The target is a bacterial HIT family protein: MTATFEEFRGKFQVERLSIWRSDHWTWSVRPVHCTLGASVLSLNRWCPQLGEMTADEGAAFAKVCRHVEERYAATFKPAKVNYLKLGMVDAHLHFHVIPRYDAAQQFAGQHWSDTGWPGQPDIAHGDDMVYDPHLDDIRDALKG

The starting binder is a nanobody (VHH): EVQLVESGGGLVQAGGSLRLSCVASGITVRNRALAWYRQPPGNERDWVATISGGGADYADSVKGRFTVSRDNAKNTLYLQMNSLEPEDTATYYCWDLRKDIWGQGTLVTVSS

In silico complex, binder last:
């Protein structure tokens, strides 16, 4: 069963963890944090299929991706950025944006690693003893 | 291993209040992305609230009536439910977003 727009935005705390918003897309910190700076790009209107995106929304997507990459380069300096469109549980159009690191990072008083490097990102699981990160600090750093 | 155990459900009159508990083991609730869902009889699970970092978000149907909080010393997530309505009747579950682990649920019945 697919999630409604309200559920998606609430479940992912899109508004509270918002880093940057355009007319069509919102960039927000991912609550289930798998690598330092993990984030979500989501469309600002209900859209259950990637192919239902309009041309204007596609052009705006290119702009928001440029902004994301500029902010990462200015902050956490990941080696690569992965964009994943999955939608297995939450139908609303969104991308997981996962910065990738070839070495451990230091931020907000703790070490951060990329357990999947150089393979695919481990977005669904993490350390069972993981103390979840300071999401507000990460949001604020990315805002600049 | 992660376990979530809900309790505190029961029968309550419309307009009343109830506090649900979700005791966690194998994780800490501090800053963890956790959610409350509910499943009305004969229906699918509906999202109620999410808490992560320093704040919470709520479904429109419960906003202003329900509050999520944590007690880090007891490793427990709470759902305070006020101004209950018959439409709030459901089995309530807590959910760990990271591990995709659900509790067993606790039944809340709101009578008119």
């Amino acid at each position: 069963m697919t999630a409604t727009f309200e559920e998606f935005r609430g479940k992912f705390q899109v508004e509270r963890l918002s880093i940057w918003r355009s007319d069509h897309w919102t960039w927000s910190v991912r609550p289930v944090h798998c690598t330092l700076g993990a984030s979500v790009l989501s469309l600002n209107r209900w859209c259950p299929q990637l192919g239902e995106m309009t041309a204007d929304e596609g052009a705006a997507f290119a702009k928001v991706c440029r902004h994301v990459e500029e902010r990462y380069a200015a902050t956490f300096k990941p080696a690569k950025v992965n964009y994943l469109k999955l939608g297995m549980v939450d139908a609303h159009l969104h991308f997981h944006v996962i910065p990738r690191y070839d070495a451990a990072q230091q931020f907000a008083g703790q070490h951060w690693s990329d357990t999947g490097w150089p393979g695919q990102p481990d977005i669904a699981h993490g350390d069972d003893m993981v103390y979840d990160p300071h999401l507000d600090d990460i949001r604020d750093a990315l805002k600049g | 291993e992660v376990q979530l155990v809900e309790s505190g459900g029961g029968l309550v009159q419309a307009g009343g209040s109830l506090r649900l508990s979700c005791v966690a083991s194998g994780i800490t609730v501090r800053n963890r992305a956790l959610a409350w869902y509910r499943q009305p009889p004969g229906n699918e699970r509906d999202w109620v609230a999410t808490i992560s970092g320093g704040g919470a978000d709520y479904a429109d149907s419960v906003k202003g009536r329900f509050t999520v909080s944590r007690d880090n010393a007891k490793n427990t997530l709470y759902l305070q439910m006020n101004s209950l309505e018959p439409e709030d009747t459901a089995t309530y579950y807590c959910w760990d977003l990271r591990k995709d682990i659900w509790g067993q649920g606790t039944l809340v019945t709101v009578s008119s």

The target site combines helical residues, including E6, E7, G10, K11 and R16, with loop residues such as Q13, P31 to H33 and Y131 to H134. At the start, the binder's CDR2 meets target K11, Q13 and R16, while CDR1 and CDR3 reach target P31, V32 and D132. Framework residues Y37, W47 and D60 face the helix carrying target E6 and E7. Numbering runs sequentially along each chain, without an antibody scheme.

Every structure and effect on binding here is computed, reflecting how a prediction rates the interface, and none is measured. Each variant changes the template, the best binder so far, and is compared with it.

Q: After the T50->V change, does predicted binding go down?

A: Yes, sharply. In the template, T50 of CDR2 rests against target K11 and Q13, but the variant has no reliable placement. Valine has nearly threonine's shape without its hydroxyl, which suggests that this polar spot suits a side chain able to hydrogen bond.

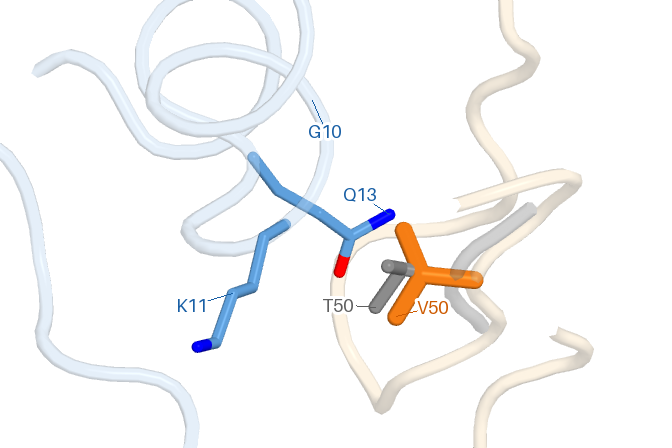
T50->V is overlaid on the template's pose near target G10, K11 and Q13, with the old side chain gray, the new one orange and target residues blue. Here and below, any dashes link polar atoms that lie close in one sampled model; the text goes by what most predictions agree on, which may be fewer bonds.

Q: With R30->Y, G55->W and A59->N, is the variant predicted to bind more strongly or more weakly?

A: Much more weakly, and its position is uncertain. In the template, R30 has no lasting contact, A59 grazes target E6, and G55 hydrogen bonds to target Q13 through its backbone. Tryptophan may crowd that CDR2 turn, though the three changes cannot be judged separately.

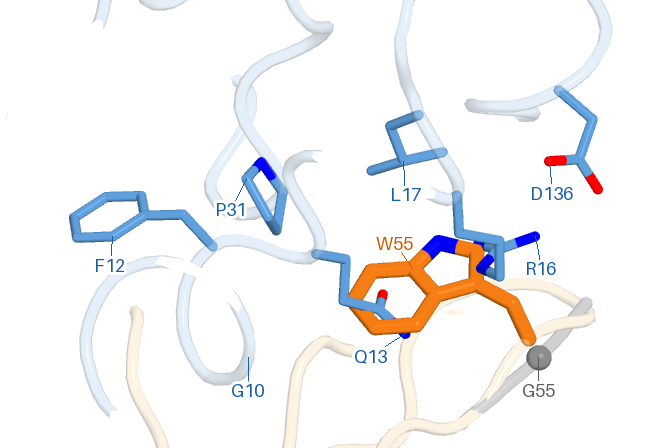
G55->W is overlaid on the template's pose near target Q13, R16 and L17.

Q: Do R32->K and T50->Q damage predicted binding?

A: They do, severely, leaving no dependable binding geometry. Binder R32 only brushes target D128 and D132, and lysine preserves its charge. Glutamine is polar but longer than threonine, so it may fit poorly against target K11 and Q13.

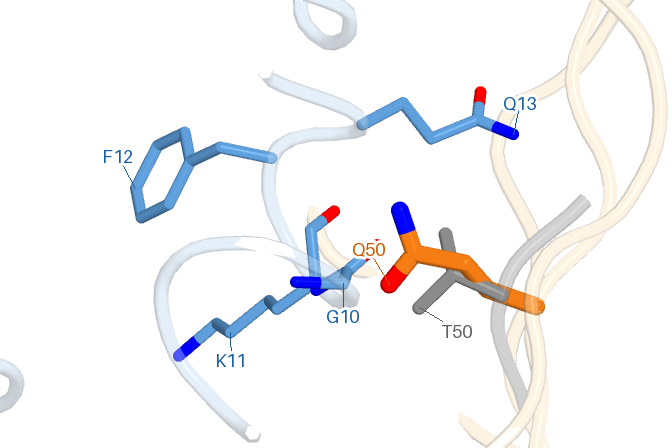
T50->Q is overlaid on the template's pose near target K11 and Q13.

Q: Does modelled binding drop after N31->Y, G54->P and R98->L?

A: Yes, steeply, and the complex is no longer predicted with confidence. Binder R98 normally lies against target V32, hydrogen bonds to the target's H33 backbone and forms a salt bridge with target D132. Leucine can make neither polar link. Tyrosine also enlarges N31 beside target D132, and proline stiffens CDR2 near target R16, so any of the three could contribute.

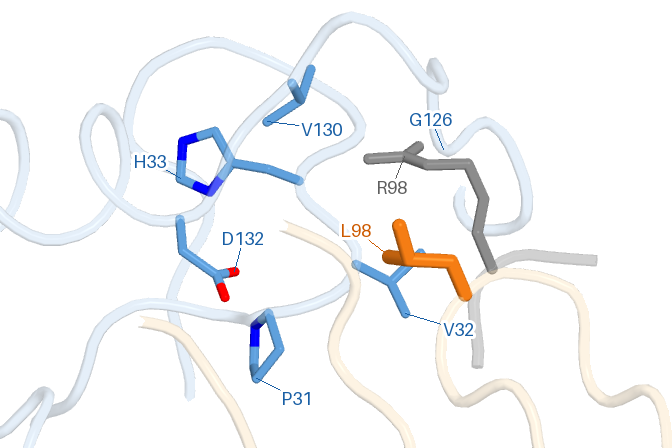
R98->L is shown near target V32, H33 and D132.

Q: Which describes the I51->Y variant, a stronger or a weaker predicted binder?

A: A weaker one. Either residue at this CDR2 position only skims target Q13, so the effect seems indirect. Target D132 loses its contact with binder N31 and its salt bridge with R98, pairing with binder R70 instead. New contacts from binder L97 to target K11 and from R98 to the target's A124 backbone apparently fail to compensate.

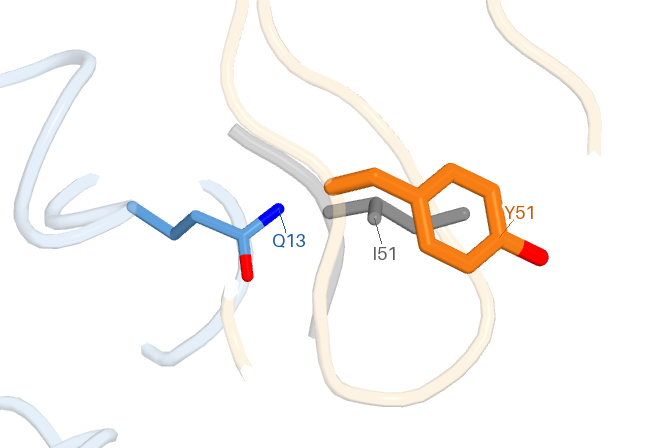
I51->Y is shown beside target Q13.

Q: Is predicted binding harmed by G26->M and A56->I?

A: It is, badly, and no clear docking emerges. G26 in CDR1 has no steady partner, and A56 in CDR2 lightly meets target Q13 and R16. Larger side chains might distort either loop, but these sparse contacts do not explain the loss.

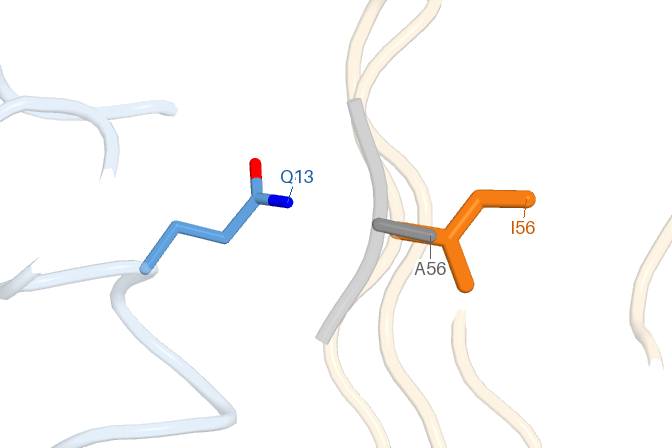
A56->I is shown beside target Q13.

Q: After A33->P, L97->W and K99->R, does predicted binding fall?

A: No, it rises. Binder A33 touches target P31 and makes a backbone hydrogen bond to target D132. Proline gives up that bond but fits against target P31, V32 and D132, and may stiffen CDR1. In CDR3, L97 meets only target V32, whereas tryptophan also reaches target K11, F12 and P31. R99 trades lysine's faint contact with target H125 for a salt bridge to target D127. Elsewhere, binder R98 gains target G126 and W47 loses target E6. No single change can take the credit, and all three enter the template.

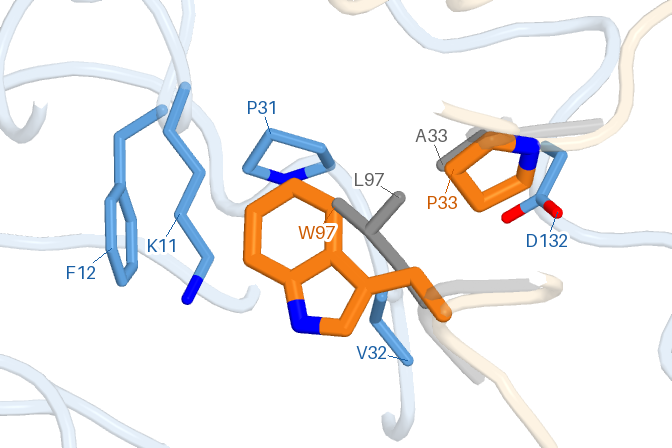
L97->W and A33->P are shown with target K11, F12, P31, V32 and D132.

Q: Is the N31->T variant expected to be a stronger binder or a weaker one?

A: Neither; it comes out about equal. Binder N31 now rests on target P133, while threonine merely grazes target V130 and Y131. That asparagine contact therefore seems dispensable, and the template keeps N31.

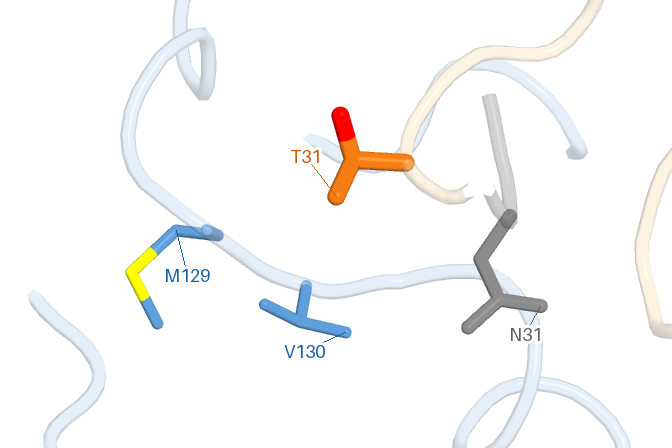
N31->T is shown near target M129 and V130, with the old binder overlaid on the new pose.

Q: Do D57->H, A59->V and W95->Y hurt modelled binding?

A: They do, greatly, and the binder's placement becomes unreliable. In the template, D57 touches target G10 and hydrogen bonds to target Q13, W95 in CDR3 leans on target K11, and A59 brushes target E6. Replacing the acid or shrinking the aromatic surface against lysine could each be costly.

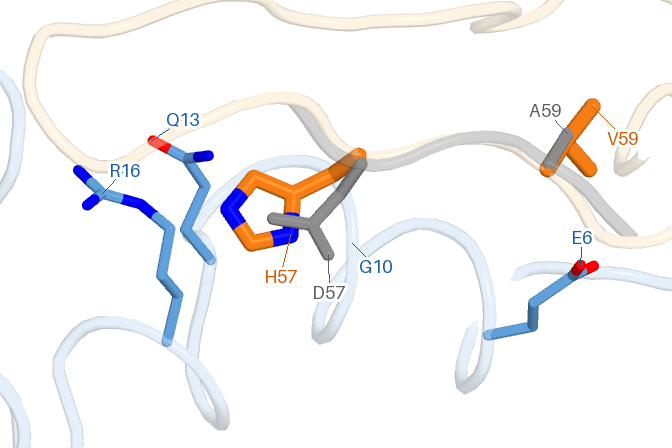
D57->H and A59->V are overlaid on the template's pose near target E6, G10, Q13 and R16.

Q: Does predicted binding decline with P33->T and S52->Y?

A: Yes, by a wide margin, with no trustworthy arrangement of the pair. Threonine removes the proline ring that fits target P31, V32 and D132. Tyrosine adds bulk where the binder's S52 backbone hydrogen bonds to target Q13 and R16, possibly pushing CDR2 away.

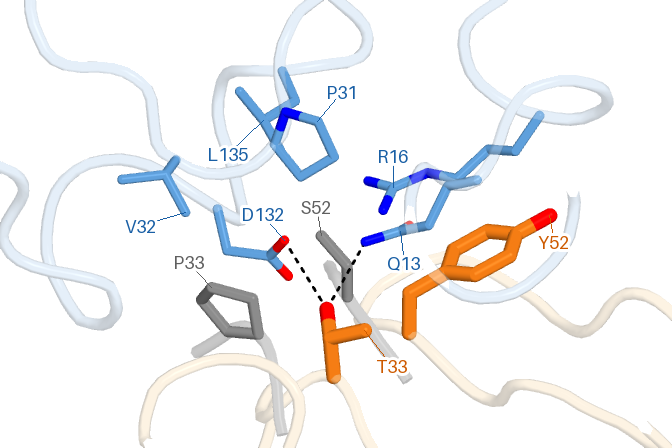
S52->Y and P33->T are shown with target Q13, R16, P31, V32 and D132.

Q: Do T50->S, D57->N and W95->L give a stronger or a weaker predicted binder?

A: A far weaker one, whose docking is unresolved. Binder T50 now hydrogen bonds to the target's K11 backbone, and serine keeps the hydroxyl but drops a methyl group. Asparagine removes D57's charge beside target Q13, and leucine removes W95's ring from target K11. These neighboring losses may add up.

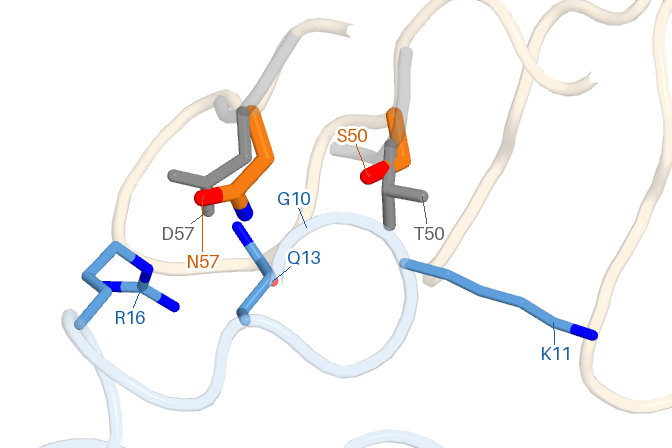
D57->N and T50->S are overlaid on the template's pose near target G10, K11, Q13 and R16.

Q: Does predicted binding suffer from T50->S, S52->Y and G53->L?

A: It does, heavily, and no convincing complex forms. All three lie in CDR2. Serine trims T50 against target K11 and Q13, while tyrosine and leucine enlarge small residues close to target R16. Crowding is plausible, but no change is isolated.

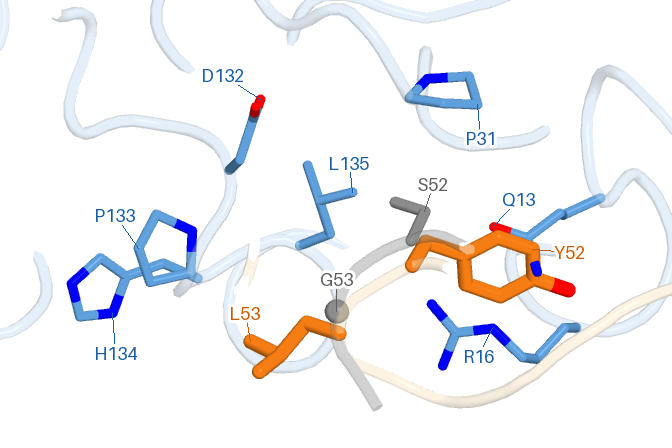
S52->Y and G53->L are overlaid on the template's pose near target Q13, R16 and H134.

Q: After R30->E, P33->F and D100->E, does computed binding go down?

A: Yes, a long way, and the binder has no settled position. Neither R30 nor D100 holds a steady contact in the template. Phenylalanine may be too large for P33's place against target P31, V32 and D132, and glutamate at binder position 30 could also disfavor this acidic region.

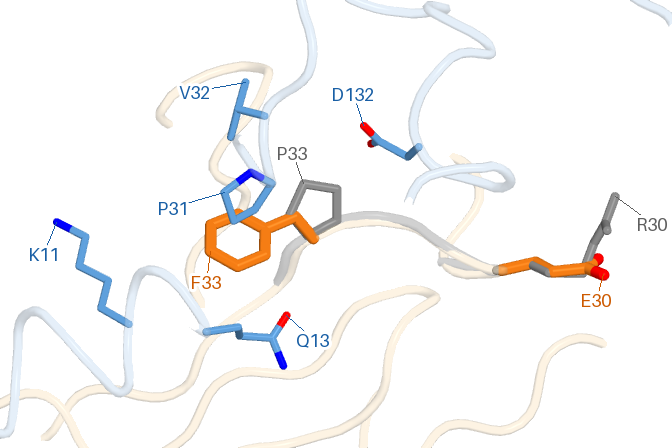
P33->F and R30->E are overlaid on the template's pose near target P31, V32 and D132.

Q: Which fits the G53->Y variant, stronger or weaker predicted binding?

A: Much weaker, with its orientation in doubt. Binder G53 hardly meets target R16, yet this change alone is enough to upset the complex. The CDR2 turn probably needs glycine's small size or backbone freedom, which also fits the result for the variant containing G53->L.

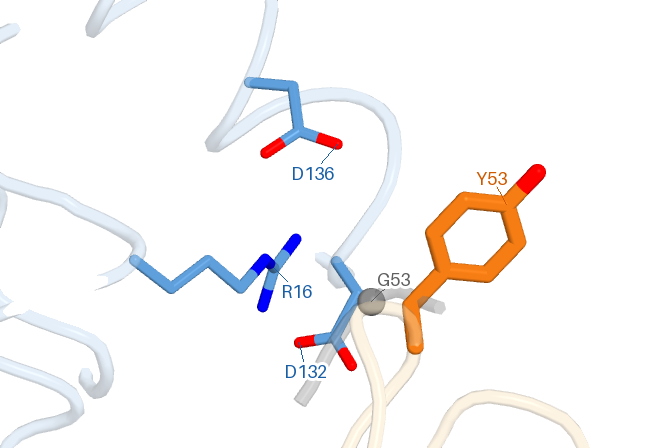
G53->Y is shown near target R16, D132 and D136.

Q: Does R99->S damage predicted binding?

A: It does not; binding is predicted to improve. Binder R99 loses its salt bridge to target D127, and serine makes no lasting contact. However, binder R32 gains a salt bridge to target D128, and the G54 and A56 backbones gain hydrogen bonds to target R16, although S52 loses its backbone bond to target Q13. Releasing this CDR3 contact may let the other loops settle better. S99 joins the template.

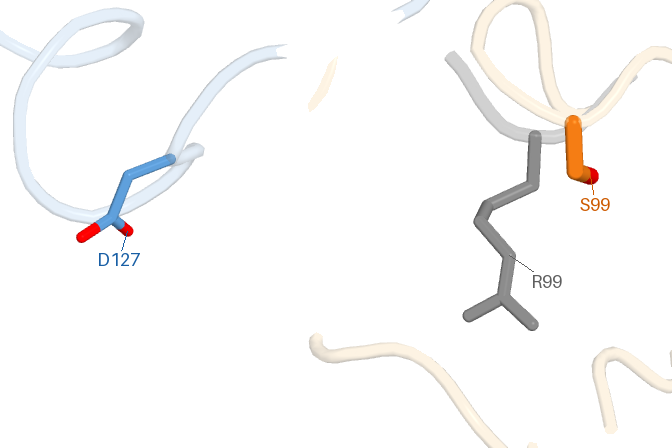
R99->S is shown beside target D127.

Q: Is modelled binding lower after T50->S, D57->R and W95->F?

A: Yes, far lower, and the docking is uncertain. Binder D57 now forms a salt bridge with target R16 as well as bonding to target Q13, so arginine would face a like charge. Repulsion is a reasonable guess, but the other changes also shrink side chains against target K11.

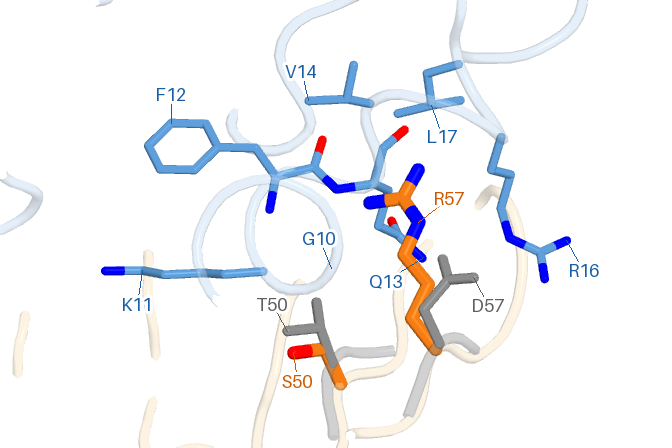
D57->R and T50->S are overlaid on the template's pose near target K11, Q13 and R16.

Q: With G54->R and D57->E, is the variant a stronger or a weaker predicted binder?

A: A much weaker one, without a credible placement. The backbone of binder G54 hydrogen bonds to target R16, and arginine brings bulk and positive charge to that spot. Glutamate keeps D57's charge but may overreach target Q13 and R16.

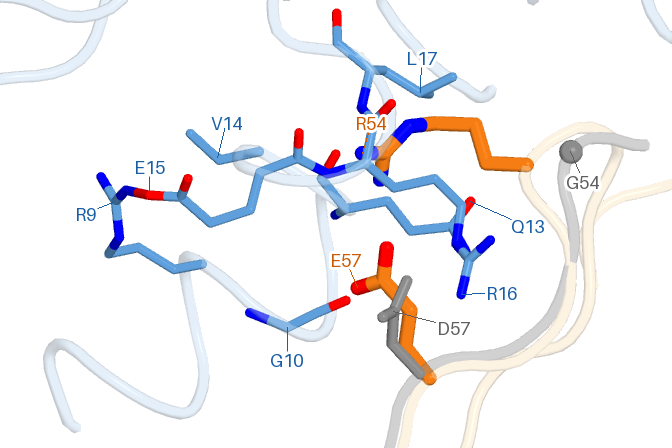
G54->R and D57->E are overlaid on the template's pose near target Q13, E15 and R16.

Q: Do L34->M and W97->L impair predicted binding?

A: They do not; the prediction improves. CDR1 position 34 has no steady target contact with either residue. Leucine gives up W97's broad contact with target K11, F12, P31 and V32, only grazing K11 and V32. Binder R32 moves its salt bridge from target D128 to D132, and Y37 regains a hydrogen bond to target E7, while W47's contact and T50's hydrogen bond with target K11 disappear. A small reseating may explain the gain, though neither change is isolated. Both enter the template.

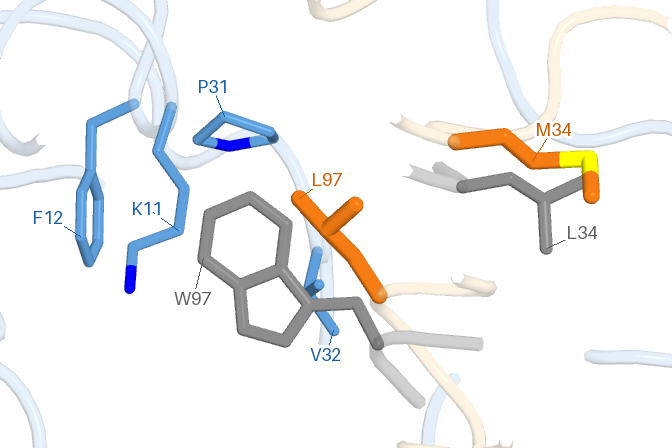
W97->L and L34->M are shown with target K11, F12, P31 and V32.

That variant is the best overall, with a confidently modelled interface and far better predicted binding than the start. Its net changes are A33->P, L34->M and K99->S, and its sequence is: EVQLVESGGGLVQAGGSLRLSCVASGITVRNRPMAWYRQPPGNERDWVATISGGGADYADSVKGRFTVSRDNAKNTLYLQMNSLEPEDTATYYCWDLRSDIWGQGTLVTVSS

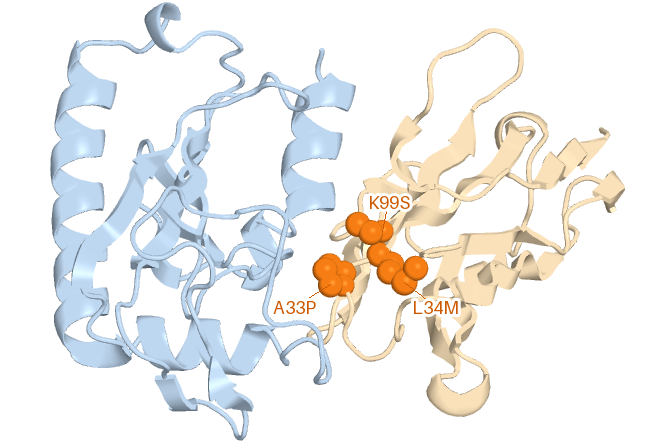
The final complex shows the target in pale blue, the binder in pale orange and side chains that differ from the start as orange spheres.

For this target, the predictions favor a compact, polar CDR2. Binder T50 sits against target K11 and Q13 and bonds to the target's G10 backbone, S52 bonds to target Q13, and acidic D57 engages target Q13 and R16. The small residues from G53 to A56 offer their backbones to target Q13, R16 and H134. Aromatic Y37, W47 and W95 cover target E7, G10 and K11.

Around target D132, the favored design places positively charged R32 and R98, with compact P33 against target P31 and V32. Binder position 31 accepts asparagine or threonine, position 99 does better with serine than arginine, and position 97 needs no large ring.

The clearest changes to avoid are valine at binder position 50 and tyrosine at 51 or 53, each predicted to weaken binding on its own. Other added bulk in CDR2 and replacements of D57, W95 or R98 also look unfavorable, although that evidence comes only from combined changes.